# Refining a minibinder against a PTS EIIB domain

The target is a PTS EIIB type-1 domain-containing protein.

Target sequence: MASKAEKIVAGLGGIENIEEVEGCITRLRTEVSDASLVDEAALKAAGAHGVVKMGTAIQVVIGTDADPIAAEIEDMM

Starting binder sequence: HLSSAEIRRRMAEKIEQVKGMTDAKGAAQFFHNFSVQIIGHVTTEGDKRAFIAFMDEMDALIRKIKAEQDRRANQ

Predicted complex (target, then binder):
Amino acid sequence: MASKAEKIVAGLGGIENIEEVEGCITRLRTEVSDASLVDEAALKAAGAHGVVKMGTAIQVVIGTDADPIAAEIEDMM
Amino acid sequence: HLSSAEIRRRMAEKIEQVKGMTDAKGAAQFFHNFSVQIIGHVTTEGDKRAFIAFMDEMDALIRKIKAEQDRRANQ
Repeated sequence: MASKAEKIVAGLGGIENIEEVEGCITRLRTEVSDASLVDEAALKAAGAHGVVKMGTAIQVVIGTDADPIAAEIEDMM
Repeated sequence: HLSSAEIRRRMAEKIEQVKGMTDAKGAAQFFHNFSVQIIGHVTTEGDKRAFIAFMDEMDALIRKIKAEQDRRANQ
């Protein structure tokens, strides 16, 4: 089964699409290469409560498990 | 439906409420619960910028609360 972190990565367009990720208490602050690969519905299905897209800067409101999730994603990079 | 002005008013109110908190975990949960309530109303580019700025300010505030909480625990 895919982990929550793996599902979030898929929703962000795959690990190769992620340039930066940071856990910010209740959200993931991300920078992606290609914003058109970001699938908001998939992110919500993975447990995101909301997504804010501003160009290639993608904020994923995930909850208070944001920092552990960010650490898992960083390990995949 | 919330107006842009009401969204900003509520965000400012929550910042003030968190300033009075001393437990970082509780503050983070309070912040998250509010974010979930408001994010569906954040639709214009201006509202997105305001919401991101609010989240950044709240993150900084909660990190200060955590640092103080940890400092007290080490004394």

Every structure and binding outcome described here is a computed prediction, not a measurement.

## Trial 1: I39L, K48Q and I62V

Predicted binding to the target, given I39L, K48Q and I62V, drops. On binder helix 2, L39 keeps target G50 and V61 but loses V52. On helix 3, Q48 still meets target V52 but gives up lysine's contact with M54 and its hydrogen bond to the K53 backbone. Binder V62 stays against target I25. Thinner coverage of the target's strands may outweigh a new hydrogen bond from binder R63 to the target's G23 backbone, though no single swap can be blamed. The starting design remains the parent sequence.

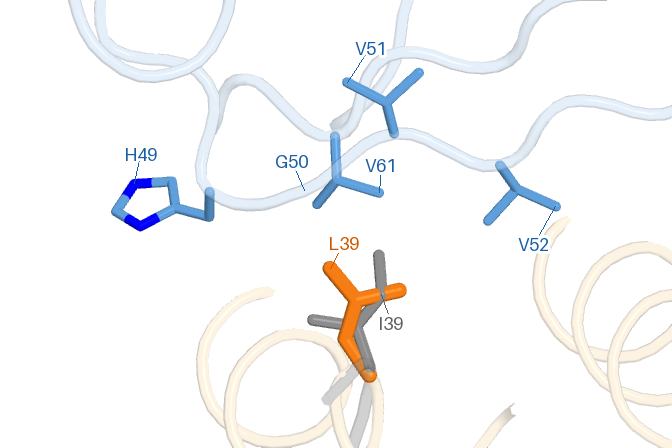
I39L beside target G50, V52 and V61, with the old side chain in gray, the new one in orange and target residues in blue. Throughout, dashed lines are the polar contacts of just the one model drawn; the text counts only contacts that most of the models share.

## Trial 2: D56T

Consider D56T, which is predicted to worsen binding. On binder helix 3, D56 forms salt bridges with target R27 and R29, whereas the uncharged threonine only grazes R27. The likely problem is that the charge pairing goes and little replaces it. D56 stays.

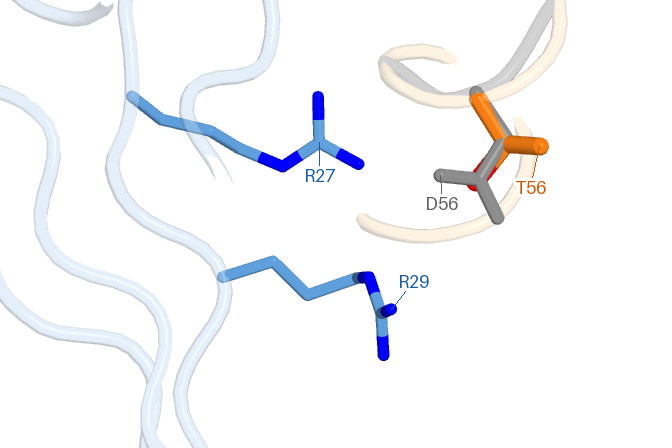
D56T beside target R27 and R29.

## Trial 3: H32L

Taken on its own, H32L appears to favor binding in the model. Histidine on binder helix 2 rests against target T26, H49 and G63, and leucine keeps only T26 and G63. The gain comes despite a lost contact, which suggests that a nonpolar side chain without a ring fits better against these loop residues. H32L enters the parent sequence.

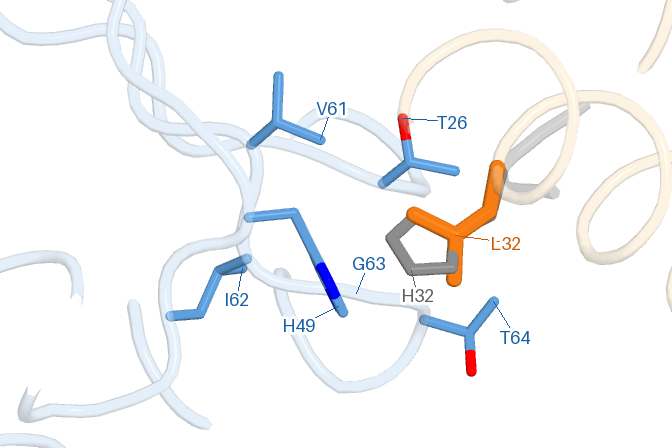
H32L among target T26, H49 and G63.

## Trial 4: F31Y

Computed binding, given F31Y, stays about level. Either ring on binder helix 2 lies against target T26, and tyrosine's added hydroxyl finds no hydrogen-bond partner on the target. The parent sequence keeps F31.

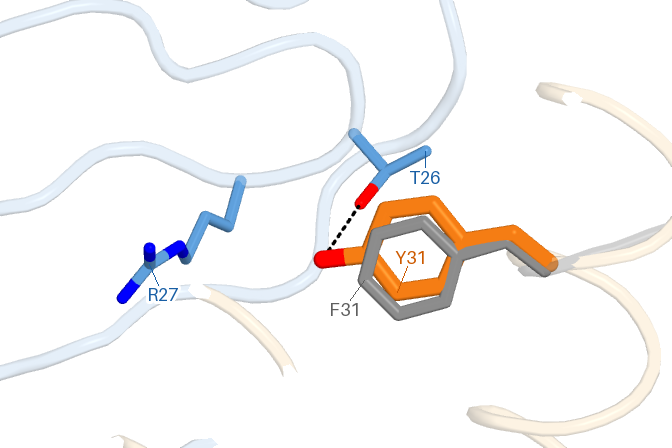
F31Y near target T26 and R27.

## Trial 5: K48Y

Consider K48Y, which worsens predicted binding sharply. Tyrosine keeps target V52 but loses the M54 contact and the hydrogen bond to the K53 backbone, just as glutamine does in trial 1. Lysine's flexible stem and terminal amine seem well suited to lying along this strand and reaching its backbone. New contacts from binder F31 and R63 to target I25 do not compensate, and K48 stays.

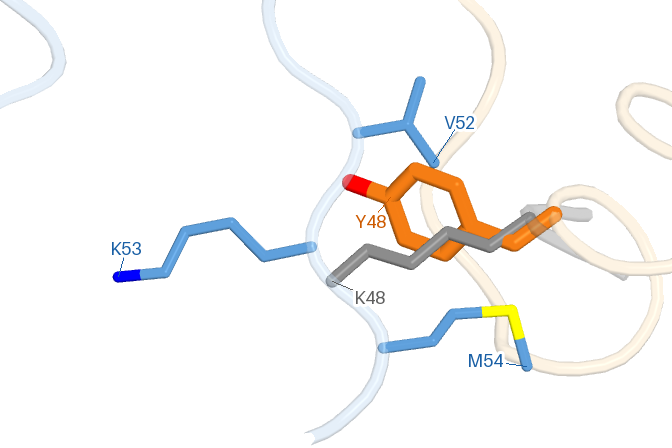
K48Y alongside target V52, K53 and M54.

## Trial 6: A28K, F31K and M55Q

Taken together, A28K, F31K and M55Q appear to disfavor modelled binding strongly. In the parent sequence, A28 on helix 2 skims target I25, T26 and T64, while binder F31 meets target T26 and binder M55, on helix 3, lies against target R27. The variant cannot be placed reliably on the target, so there are no new contacts to show which swap is responsible. None is kept.

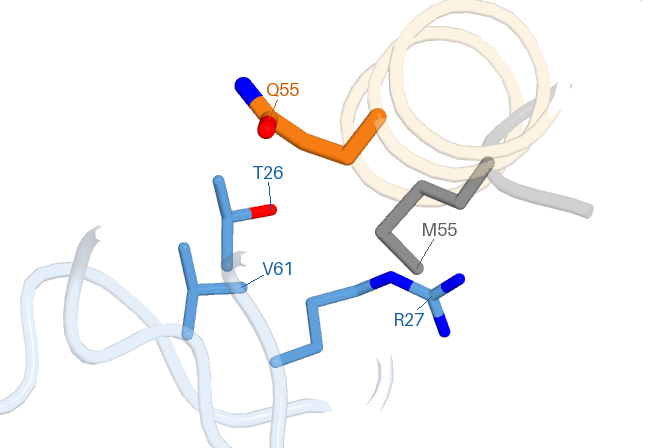
M55Q near target T26, R27 and V61.

## Trial 7: V36T, K48I and D59F

Expected binding, given V36T, K48I and D59F, drops steeply. Before the swaps, binder V36 touches target H49 and binder K48 holds the target strand around K53. Binder D59, on helix 3, sits against target C24 and I25 and forms a salt bridge with R27. No dependable complex emerges afterward. Isoleucine and phenylalanine cannot supply the polar bonds of the side chains they replace, which is one plausible cause. The parent sequence stands.

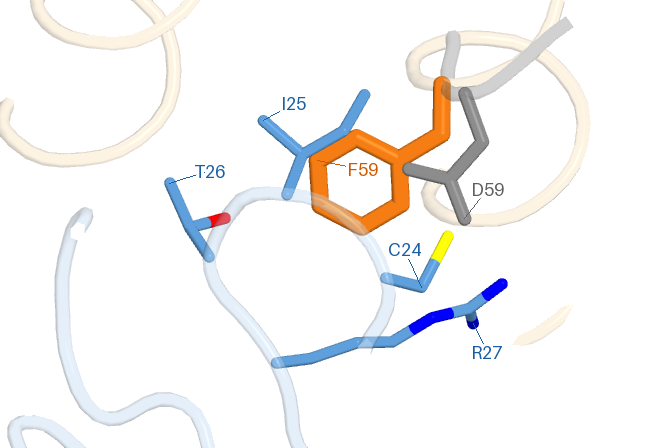
D59F beside target C24, I25 and R27.

## Trial 8: L32Y

Consider L32Y, which is computed to weaken binding greatly. Tyrosine keeps leucine's contacts with target T26 and G63, adds target H49, V61 and I62, and hydrogen-bonds to H49. These contacts do not explain the loss, although the large ring may be awkward to accommodate. Touching more of the target need not make a better design, and L32 stays.

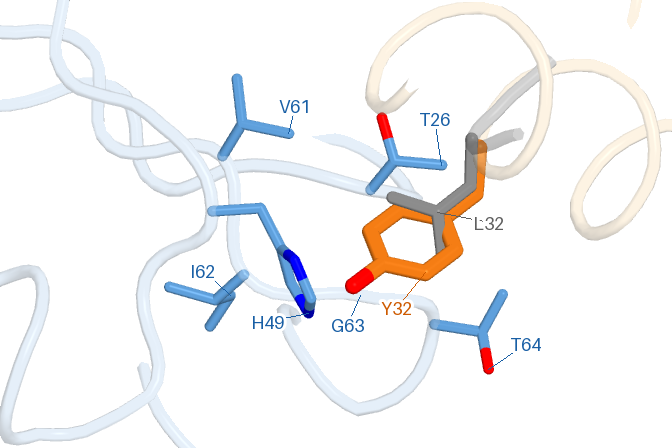
L32Y among target T26, H49, V61, I62 and G63.

## Trial 9: V36H, M55D and D56W

As a group, V36H, M55D and D56W appear highly unfavorable for predicted binding. They replace the binder valine that meets target H49, the methionine that lies against target R27 and the aspartate that pairs with target R27 and R29. The model finds no trustworthy arrangement for the variant, leaving the cause unresolved. The swaps are discarded.

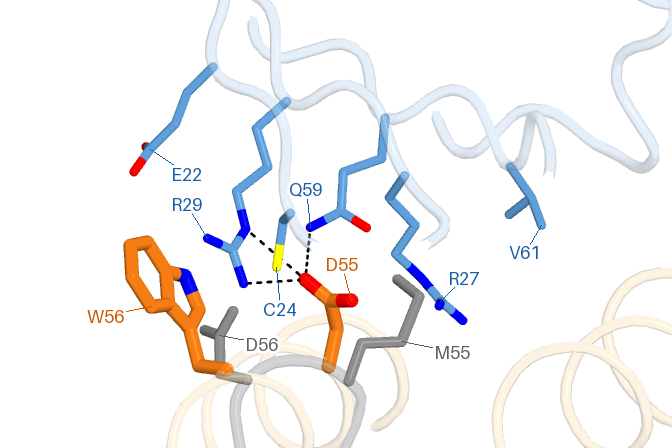
M55D and D56W near target R27 and R29.

## Trial 10: F31K

Predicted binding, given F31K alone, rises. Phenylalanine simply rests on target T26, whereas lysine keeps that contact and hydrogen-bonds to T26 and the target's C24 backbone. These bonds probably outweigh the cost of bringing a positive charge near target R27. Binder F51 also gains a contact with target V61.

F31K joins the parent sequence. The same swap is part of the unsuccessful trial 6, which shows how a group can hide a useful change.

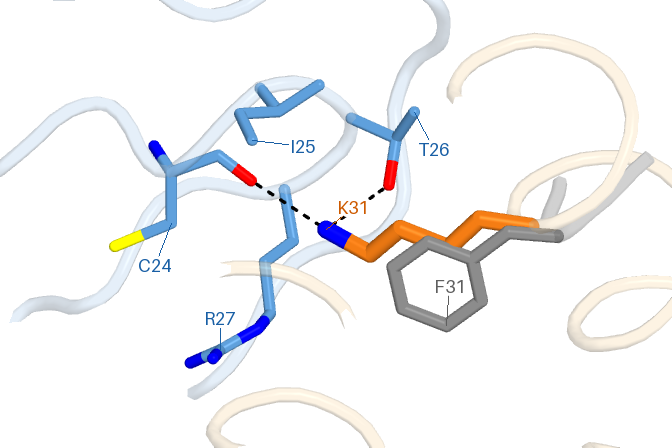
F31K beside target C24, T26 and R27.

## Trial 11: S35E, V36K and R49K

Consider S35E, V36K and R49K, which together improve modelled binding. On binder helix 2, S35 hardly reaches target V61, but the longer glutamate lies against it and hydrogen-bonds to target T26. Binder K36 and K49 retain their predecessors' contacts with target H49 and M54, respectively, while binder F51 loses target V61. The contacts point toward E35, but this trial cannot separate the swaps. All three enter the parent sequence.

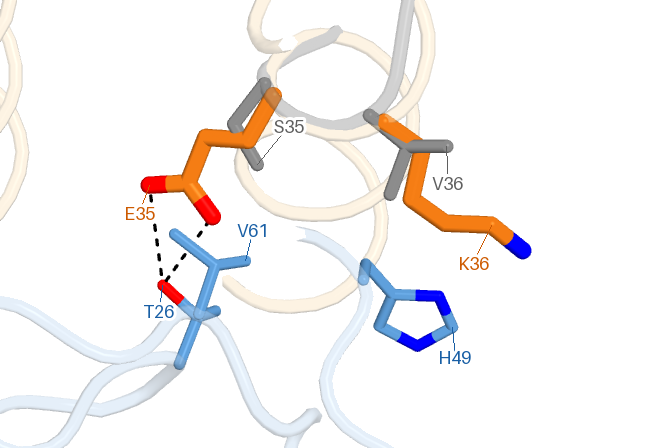
S35E and V36K with target T26, H49 and V61.

## Trial 12: F51W, D59K and R63M

Taken together, F51W, D59K and R63M on helix 3 appear to disfavor computed binding heavily. Binder W51 keeps target V52 and adds V61. Binder K59 still meets target C24 and I25 but trades the salt bridge with R27 for one with E22. Binder M63 loses arginine's faint touch on target G23 and C24.

Elsewhere, binder K31 gains target I25 and is no longer close to R27, while binder E35 loses target V61. Reversing the charge beside target R27 may be costly, though that swap is not isolated. None is carried forward.

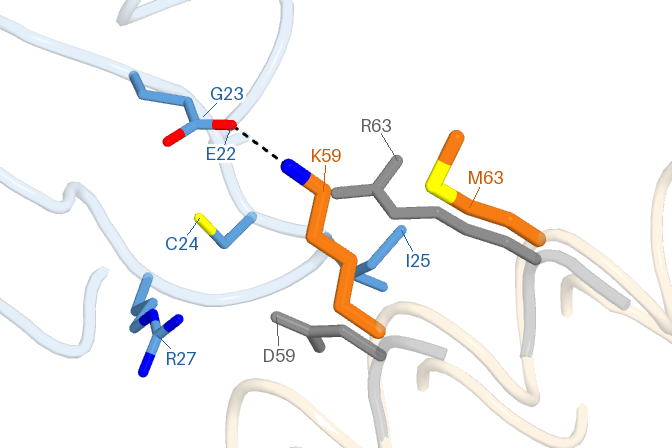
D59K and R63M near target E22, G23, C24, I25 and R27.

## Trial 13: D56P

With D56P, binding is predicted to drop. Proline gives up the salt bridges to target R27 and R29, only brushing R27, and may also distort helix 3. Other contacts shift as well: binder I39 loses target V52 and binder I52 loses target Q59, while binder L32 and F51 pick up target T64 and R27, respectively. The parent sequence keeps D56.

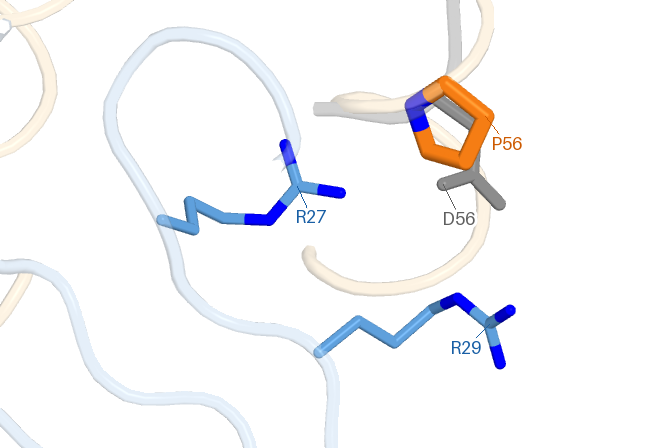
D56P beside target R27 and R29.

## Trial 14: A28S, L32F and E35D

Consider A28S, L32F and E35D, which make expected binding much worse. Binder S28, like alanine, scarcely meets the target. Binder F32 spreads onto target H49, V61 and I62, much as tyrosine does in trial 8. The shorter binder D35 loses the hydrogen bond to target T26 and most of its contact with V61. Binder K31 also loses its bond to the target's C24 backbone and its packing against T26. The larger ring and the shorter acid could each contribute, and the parent sequence is unchanged.

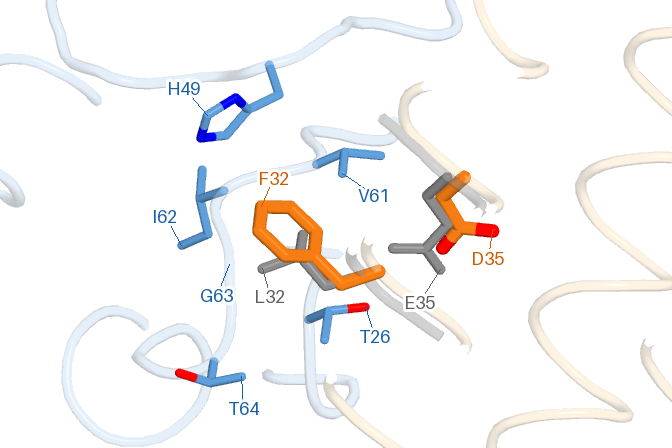
L32F and E35D among target T26, H49, V61 and I62.

## Trial 15: E35D, K36L and F51L

In combination, E35D, K36L and F51L appear to disfavor predicted binding strongly. Binder D35 only grazes target T26, binder L36 keeps target H49, and binder L51 nearly loses the contact phenylalanine makes with target V52. Binder K48 slips off target M54, and binder K31 suffers the same losses as in trial 14. Since those trials share E35D, shortening this acid may unsettle the lysine one helical turn away. The swaps are dropped.

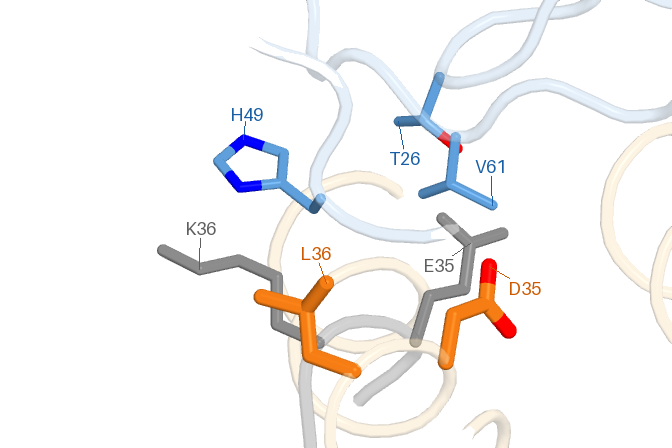
E35D and K36L with target T26, H49 and V61.

## Trial 16: E35L

Modelled binding, given E35L, drops. Leucine preserves the contact with target V61 but cannot hydrogen-bond to target T26. This single swap suggests that glutamate's polar tip contributes something that packing alone does not. E35 stays.

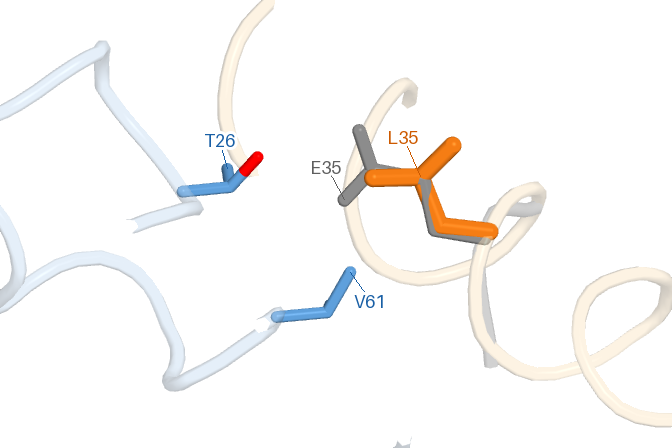
E35L beside target T26 and V61.

## Trial 17: D56W

Consider D56W, which tends to leave predicted binding alone. Tryptophan loses the salt bridges with target R27 and R29 but lies against R29. Binder I52 regains target V52, while binder D59 loses target C24. Aromatic rings often pair well with arginine, so tryptophan may offer compensation that threonine and proline cannot. With no clear gain, the parent sequence keeps D56.

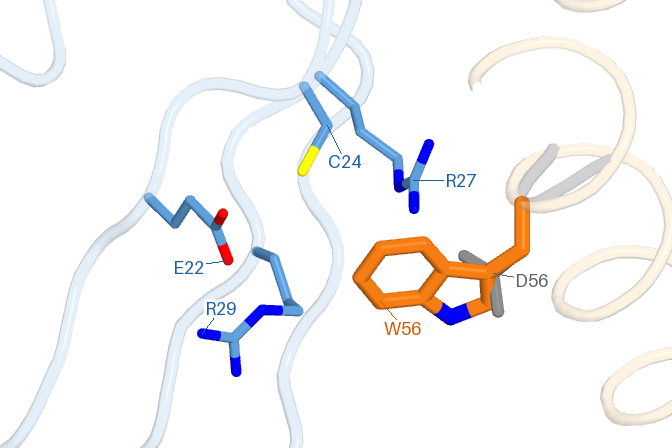
D56W near target C24, R27 and R29.

## Trial 18: E35Y, M55Q and D59W

Taken together, E35Y, M55Q and D59W appear very unfavorable for computed binding. They replace the binder glutamate that meets target T26 and V61, the methionine on target R27, and the aspartate that engages target C24, I25 and R27. The variant's placement is too uncertain for contacts to be read, though large rings may be poor substitutes for these acids. None of the swaps is kept.

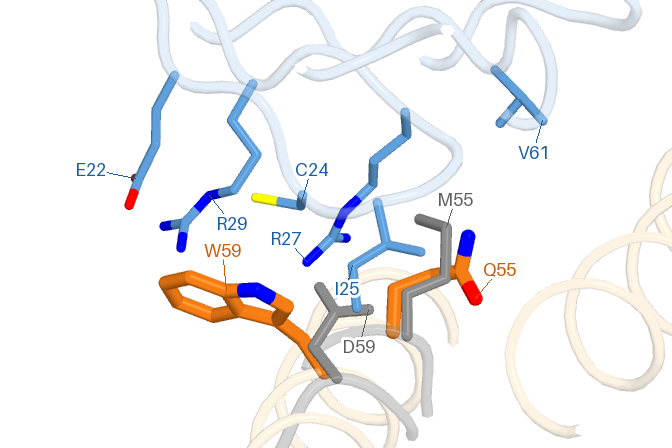
D59W and M55Q near target C24, I25 and R27.

## Trial 19: K36V

Predicted binding, given K36V, stays about level. The restored valine touches target H49 just as lysine does, suggesting that V36K contributes little to the gain in trial 11. Together with trial 16, this makes S35E the likeliest source, although R49K is never tested alone. The parent sequence keeps K36.

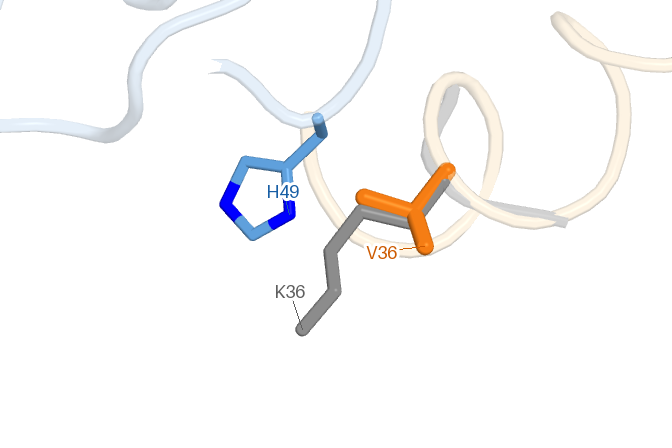
K36V beside target H49.

## The final design

The best design carries H32L, F31K, S35E, V36K and R49K. It is predicted to bind far better than the start, and its interface is modelled with confidence.

Final binder sequence: HLSSAEIRRRMAEKIEQVKGMTDAKGAAQFKLNFEKQIIGHVTTEGDKKAFIAFMDEMDALIRKIKAEQDRRANQ

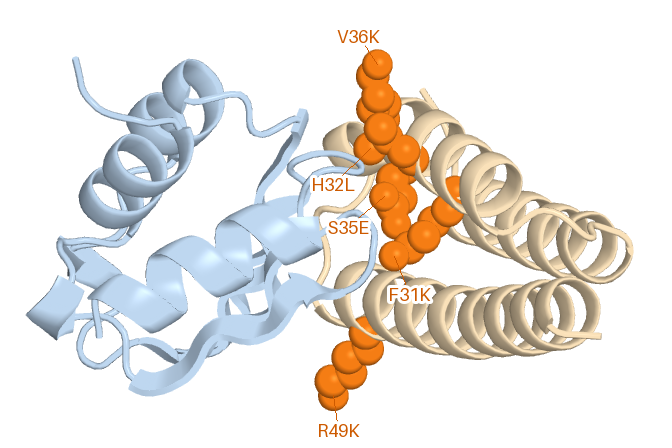
The whole final complex, with the target in pale blue, the binder in pale orange and side chains that differ from the start as orange spheres.

## What this target wants from a binder

On binder helix 2, the predictions favor long polar side chains that reach the region around target T26. Binder K31 hydrogen-bonds to that threonine and the target's C24 backbone, while binder E35 bonds to the same threonine and covers target V61. Leucine is the best residue tried at binder position 32, and position 36 accepts lysine or valine.

Along the target's strands, the favored design keeps binder I39, F51 and I52 as nonpolar cover for target V52, M54 and V61, with binder K49 also against M54. Lysine is preferred at binder position 48, where it reaches the target's K53 backbone. Farther along helix 3, binder D56 pairs with target R27 and R29, and binder D59 with R27, supported by binder M55 on target R27 and binder I62 on target I25. Tryptophan is a tolerated alternative at position 56.

The predictions argue against tyrosine at binder positions 32 and 48, leucine at 35, and threonine or proline at 56. With less certainty, because the evidence comes from grouped swaps, they also discourage phenylalanine at 32, shortening E35 to aspartate, and replacing F51, M55 or D59.